The target is an HTH arsR-type domain-containing protein from bacteria.

Target sequence: MRLGPLLQAFGDPLRQHIVRRLAADGEAGCGDIDLPVTRATGSYHFRVLRQAGWTHTRRIGRERYISLRREDLETRFPGLLTALLKAADEDAA

Starting minibinder: MSAKEQAKKLEKLLKEELKAEDYDEAEDLLVQLEEIIEKMLKENPKNIRILKEVFDRVGKKEPAFFYIFKSGLKKSGADEEIVKAFLKLLENN

Predicted structure:
Amino acid sequence: MRLGPLLQAFGDPLRQHIVRRLAADGEAGCGDIDLPVTRATGSYHFRVLRQAGWTHTRRIGRERYISLRREDLETRFPGLLTALLKAADEDAA
Amino acid sequence: MSAKEQAKKLEKLLKEELKAEDYDEAEDLLVQLEEIIEKMLKENPKNIRILKEVFDRVGKKEPAFFYIFKSGLKKSGADEEIVKAFLKLLENN
């Protein structure tokens, strides 16, 4: 988990929305995250977050559940998640 | 499987990706798309011309497809000059 890739992945407003949703509500089915894009584009965004180290994907049969790697993030970068989400909220206001 | 047959399969899967009804289907199709692109370029780097034709027909309206083609190129071990040339072709169309 490296800072540069994490920040690059978080720079997109849609990926900020996904992270915020997971931080607030915990693990979710990918289909339960409401995104204003096609399934193809949504899948790309989920992959970017996973590859950067933001999320973990758990597969149960044909369903995919996505969650934040919250403990890993806090261990590696204490306070970063909270600070980034606060900044993103202020930027969106 | 010939380059022509691989290109036909790629185009079929791109069209299926546009119609994907859930994220499990969309992600499975993304993996298959990347594998075909990687294989075509490992077999013959000149297949990049065929890939551009497929992208022009089906891919340029969907943002995720630009990234899938880029990812498959990088996985193929294509040298940086070939990757840059392909990305330039996509931007000009």

Nothing here is measured: every structure and every effect on binding is a computed prediction.

## Mutant 1: position 71

According to the structural model, S to A at binder position 71 leaves binding about the same. Both side chains only graze the target's R47 from helix 4, so the hydroxyl seems dispensable. The binder's D28 gains a salt bridge to target R59, but the starting design remains the running best.

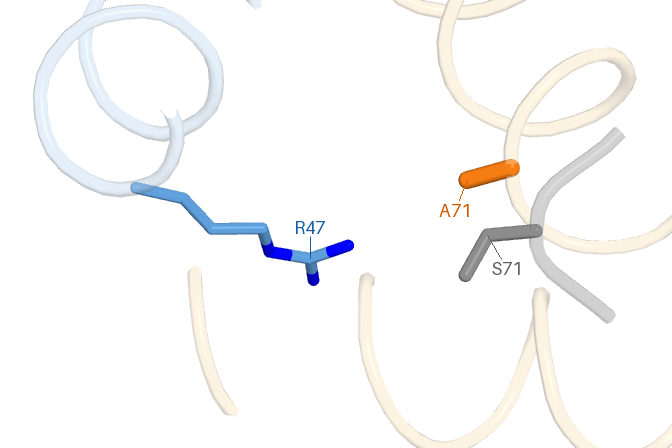
S to A at position 71 near target R47, with the old side chain gray, the new one orange and target residues blue. Throughout, dashed lines are the polar contacts of just the one model drawn; the text follows the consensus of the predictions, so the two can differ.

## Mutant 2: position 64

If the binder takes on A to Q at position 64, its engagement with the target is expected to suffer. The alanine, in helix 4, rests against target A40, while the mutant cannot be placed confidently. Glutamine may be too long for this spot.

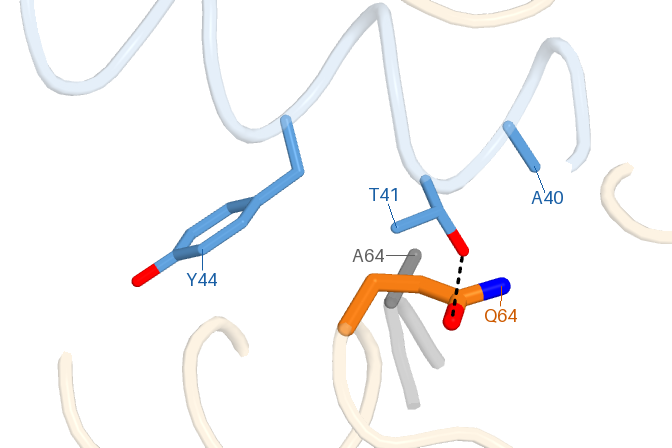
A to Q at position 64, with target A40, T41 and Y44.

## Mutant 3: position 34

The model suggests that E to Q at position 34 lowers affinity. In helix 2, the binder's E34 forms a salt bridge with target R47. Glutamine keeps the shape without the charge, which may be why no reliable complex emerges.

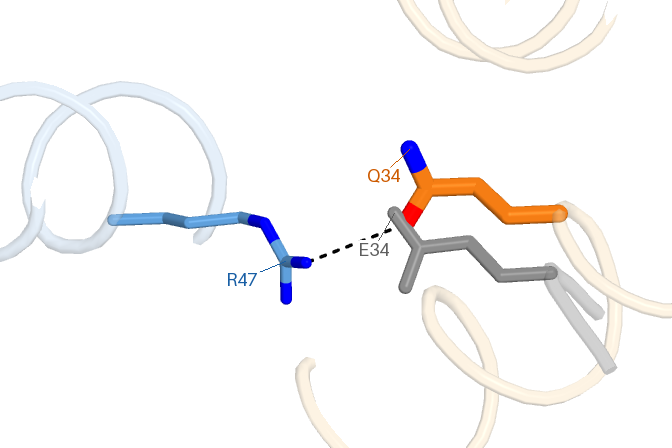
E to Q at position 34, with target R47.

## Mutant 4: position 27

Against the running best, E to N at position 27 is predicted to lose on binding. This helix 2 glutamate pairs with target R50 and lies against target R64. With asparagine the binder's placement is uncertain, perhaps because these arginines favor a negative partner.

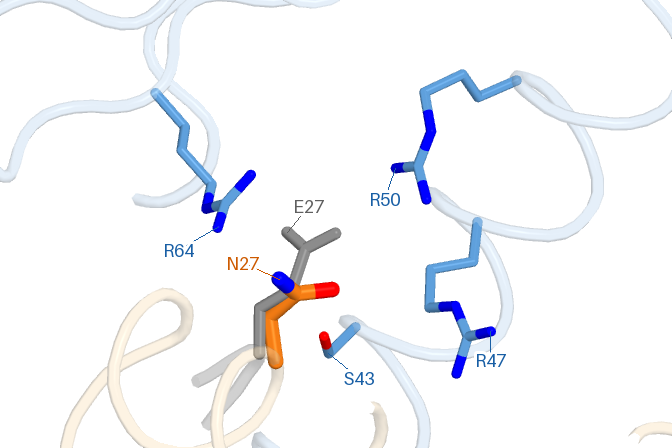
E to N at position 27, with target S43, R47, R50 and R64.

## Mutant 5: positions 23 and 64

According to the model, Y to H at position 23 together with A to E at position 64 decreases binding. The binder's Y23 spreads from helix 2 across target C30, G31, R39, G42, S43 and F46, while its A64 meets target A40. The mutant has no dependable pose, and either the smaller ring or the added charge and bulk could be responsible.

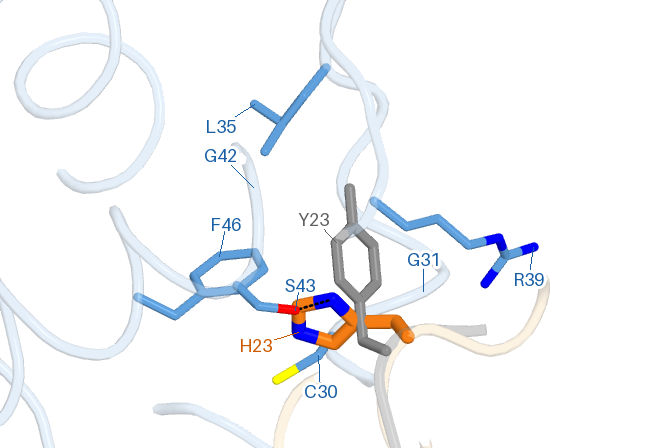
Y to H at position 23, with target C30, G31, L35, R39, G42, S43 and F46.

## Mutant 6: position 34

With E to P at position 34, engagement is predicted to weaken. Proline cannot keep the salt bridge to target R47 and may also distort helix 2, though the modelled complex is too uncertain to tell.

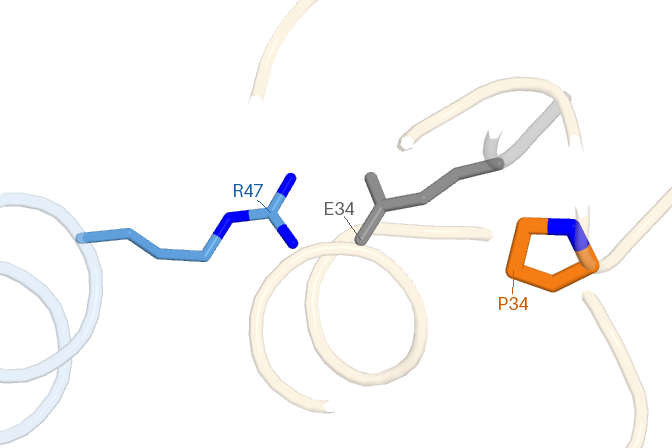
E to P at position 34, overlaid on the earlier design's pose beside target R47.

## Mutant 7: position 27

The model suggests that E to D at position 27 raises affinity. The side chain still lies against target R64, and its salt bridge moves there from target R50. Since the similarly sized asparagine fares worse, the benefit probably comes from combining a shorter reach with a negative charge. This mutant becomes the running best.

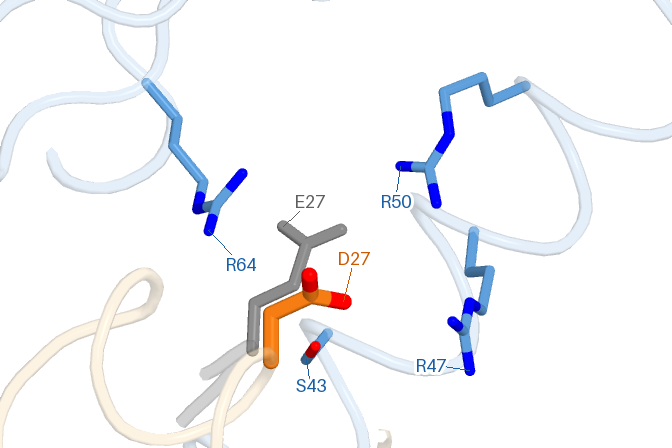
E to D at position 27, with target S43, R47, R50 and R64.

## Mutant 8: position 24

Against the new running best, D to E at position 24 loses on predicted binding. Both acids reach from helix 2 to pair with target R59 and R64, but the longer one leans on target R59 instead of R62. The binder's D28 loses its salt bridge to target R64, while its D27 gains links to target S43 and R50. The extra length may unsettle this charged network, and D24 stays.

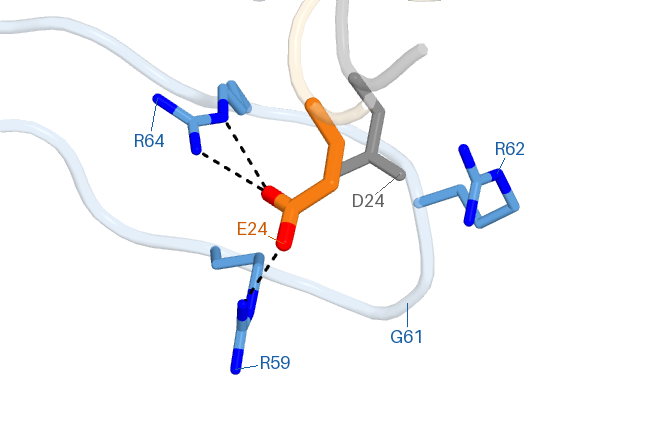
D to E at position 24, with target R59, G61, R62 and R64.

## Mutant 9: positions 26 and 62

According to the model, A to G at position 26 plus E to R at position 62 sharply decreases binding. The binder's A26 touches target R39, and its loop residue E62 hydrogen bonds to target T38 and T41. The mutant yields no trustworthy pose. Glycine might loosen helix 2 and arginine might break those bonds, but their effects cannot be separated.

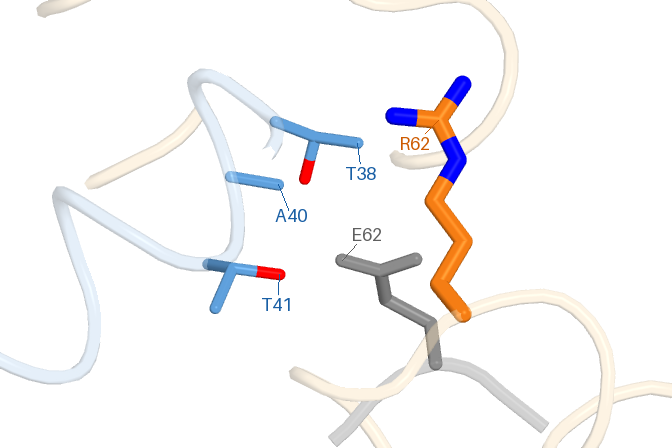
E to R at position 62, with target T38, A40 and T41.

## Mutant 10: position 67

If the binder takes on Y to L at position 67, engagement is expected to be severely impaired. The helix 4 tyrosine lies against target Y44 and R47 and hydrogen bonds to target Q51. Leucine has neither ring nor hydroxyl, which may explain why the model cannot settle on a complex.

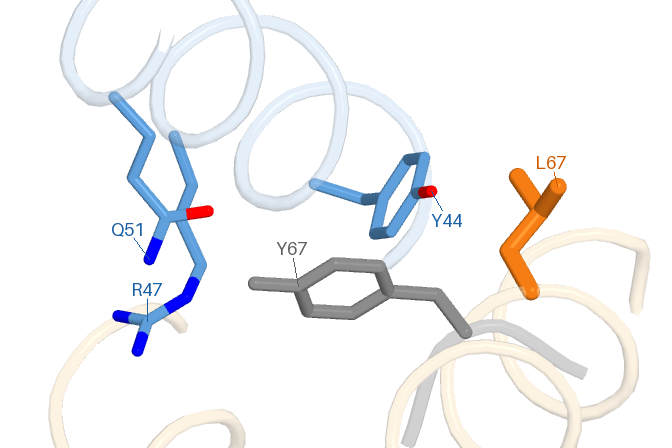
Y to L at position 67, with target Y44, R47 and Q51.

## Mutant 11: position 26

The model suggests that A to V at position 26 leaves affinity far lower. Alanine fits against target R39, whereas valine leaves the binder's placement in doubt. A branched side chain may crowd this spot, and valine is also less suited to a helix.

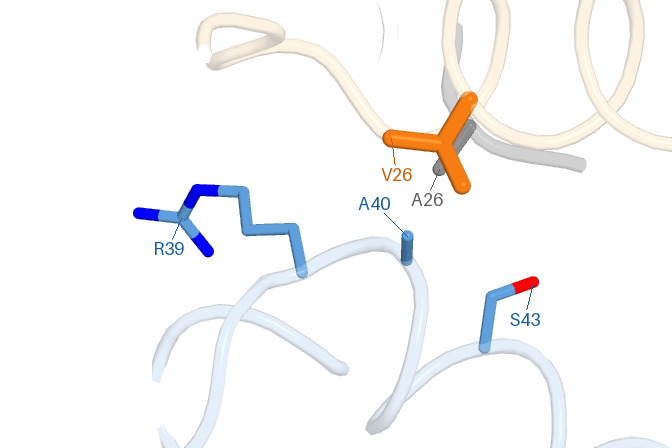
A to V at position 26, with target R39, A40 and S43.

## Mutant 12: positions 17 and 22

Against the running best, E to L at position 17 with D to S at position 22 is predicted to win on binding. In helix 1, leucine keeps glutamate's contact with target A40 and plausibly suits that methyl group better. In the loop, position 22 gives up a salt bridge to target R62 and only brushes target R39.

Elsewhere, the binder's D27 gains a backbone hydrogen bond with target S43 and a salt bridge to target R50, while its A26 leaves target R39. Neither mutation can be credited alone, and both carry forward.

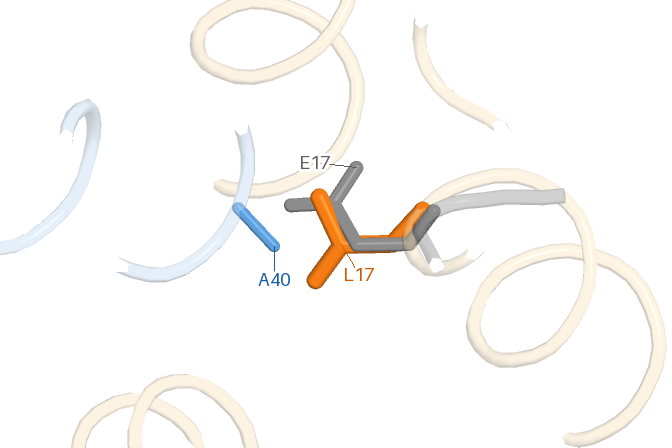
E to L at position 17, with target A40.

## Mutant 13: positions 64 and 67

According to the model, A to V at position 64 with Y to F at position 67 greatly decreases binding. Valine touches target Y44 as well as A40. Phenylalanine preserves the ring's contacts with target Y44, R47 and V48 but loses the hydrogen bonds to target R47 and Q51.

The binder's E62 also loses contacts with target T38, A40 and the T41 backbone, and its K75 comes near the like-charged target R47. Either the added bulk or the missing hydroxyl could be the cause.

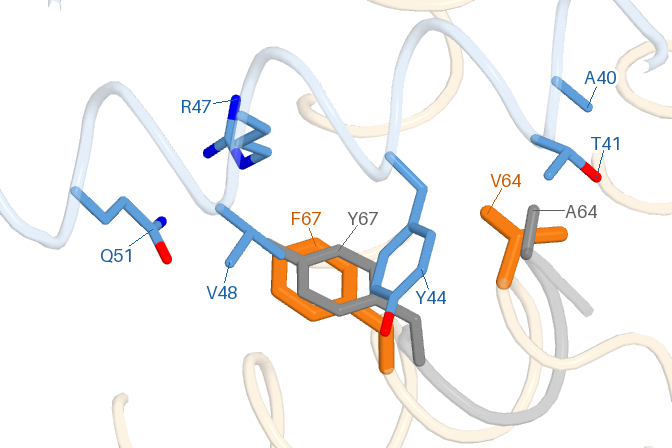
Y to F at position 67 and A to V at position 64, with target A40, T41, Y44, R47, V48 and Q51.

## Mutant 14: position 30

If the binder takes on L to F at position 30, its predicted engagement falls. The helix 2 leucine sits against target S43 and Y44, and phenylalanine also reaches target R47. However, the binder's D27 loses its backbone hydrogen bond with target S43, so the ring may be nudging the helices apart.

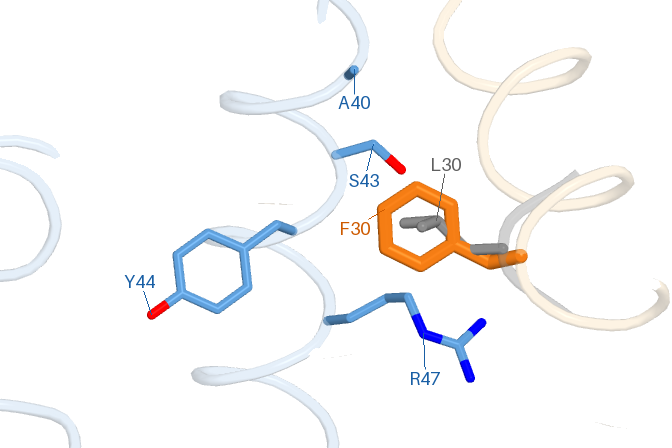
L to F at position 30, with target A40, S43, Y44 and R47.

## Mutant 15: position 67

The model suggests that Y to L at position 67, now alongside the binder's L17 and S22, leaves affinity much lower. Leucine reaches only target Y44, giving up R47, V48 and Q51. The binder's A64 gains a backbone hydrogen bond with target T41, but its E62 loses its bond to that residue's backbone and its K75 approaches target R47. Leucine seems too short to cover this patch.

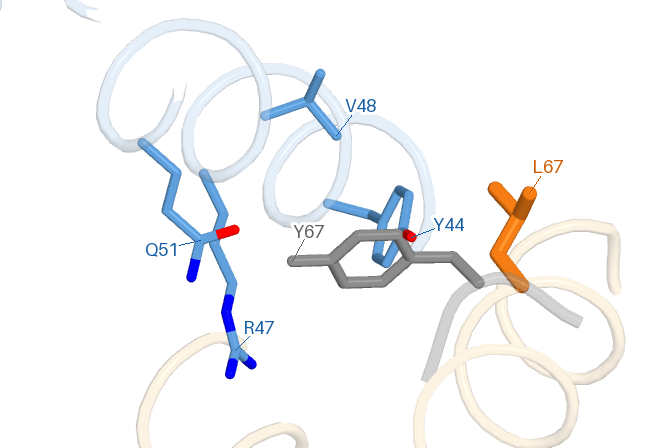
Y to L at position 67, with target Y44, R47, V48 and Q51.

## Mutant 16: position 31

Against the running best, V to G at position 31 wins on modelled binding. Neither residue makes more than glancing contact with target R47. That arginine, however, trades its salt bridge with the binder's E34 for a backbone hydrogen bond with binder D27 and contact with binder L30. The binder's A26 also returns to target R39. Removing bulk may let helix 2 settle more snugly, and G31 carries forward.

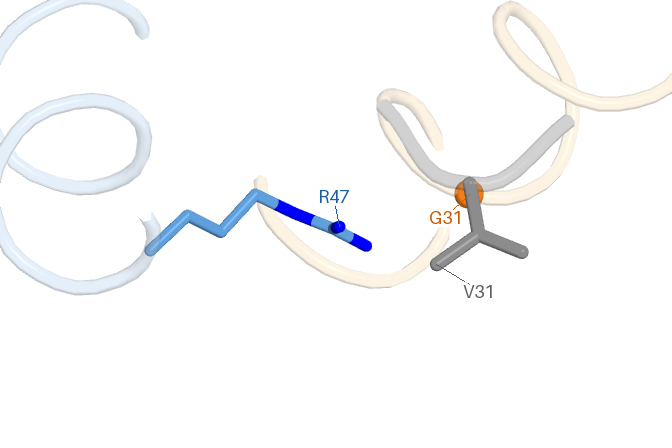
V to G at position 31, with target R47.

## Mutant 17: position 67

According to the model, Y to L at position 67 decreases binding in the binder carrying G31. Leucine keeps target Y44 but loses R47, V48 and the hydrogen bond to Q51. The newly gained contacts of binder A26, D27 and L30 also disappear. Binder E34 pairs with target R47 again, and binder A20 and A64 gain backbone hydrogen bonds with target R39 and T41 respectively, apparently without making up the loss.

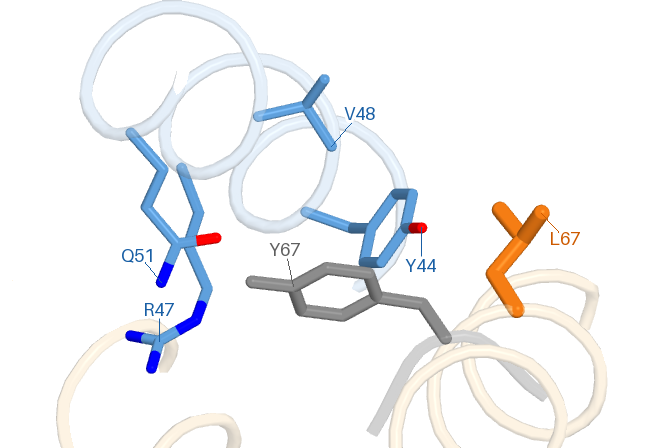
Y to L at position 67, beside target Y44, R47, V48 and Q51.

## Mutant 18: position 63

With P to F at position 63, engagement is expected to drop steeply. Both residues merely skim target T41 and Y44, although the binder's E62 loses its hydrogen bond to the target's T41 backbone. The contacts hardly explain so large an effect. Proline may help shape the start of helix 4, and it stays.

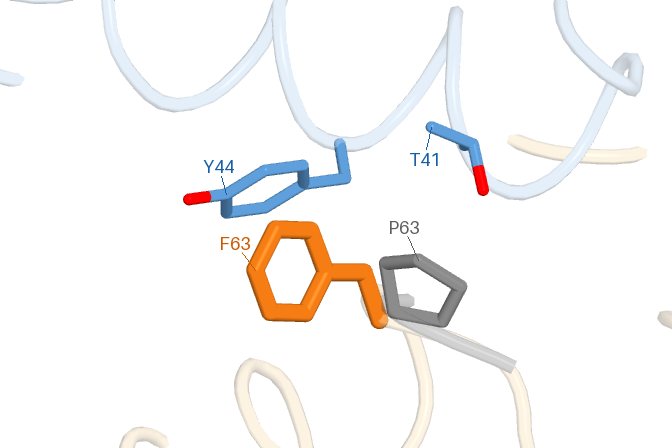
P to F at position 63, with target T41 and Y44.

## The resulting design

The best design overall is mutant 16, which carries E to L at position 17, D to S at position 22, E to D at position 27 and V to G at position 31. It is predicted to bind far better than the start, with a confidently modelled interface.

Final sequence: MSAKEQAKKLEKLLKELLKAESYDEADDLLGQLEEIIEKMLKENPKNIRILKEVFDRVGKKEPAFFYIFKSGLKKSGADEEIVKAFLKLLENN

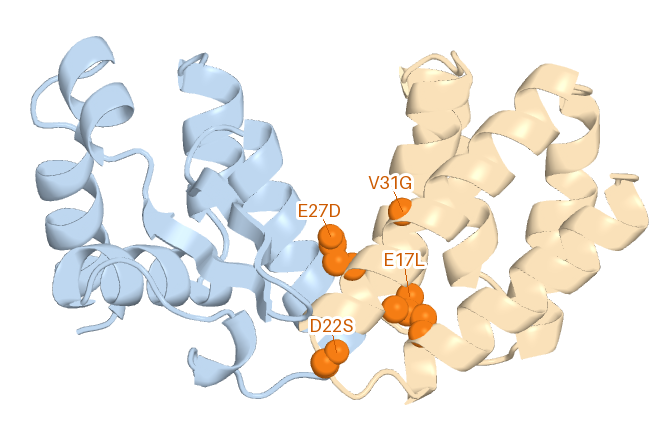
The whole final complex, with the target pale blue, the binder pale orange and side chains that differ from the start as orange spheres.

## What this target wants

The predictions favor an acidic helix 2, with binder D24, D27 and D28 facing the target's R47, R50, R59 and R64. Aspartate is preferred to glutamate at positions 24 and 27. Replacing binder E34 is disfavored in the starting design, although the final one does without its salt bridge.

Tyrosines flank this charged stretch. Binder Y23 covers the patch around target G42 and F46, though it is never mutated alone. Binder Y67 offers a ring to target Y44, R47 and V48 and a hydrogen bond to target Q51. The binder's E62 holds target T38 and T41, with proline favored beside it at position 63.

Elsewhere on the binder, the predictions lean toward modest side chains: alanine at positions 26 and 64, leucine at 30 and glycine at 31, with L17 and S22 supported only as a pair. They argue against adding bulk at positions 26, 30, 63 or 64, removing the charge at 27, or trading the tyrosine at 67 for leucine.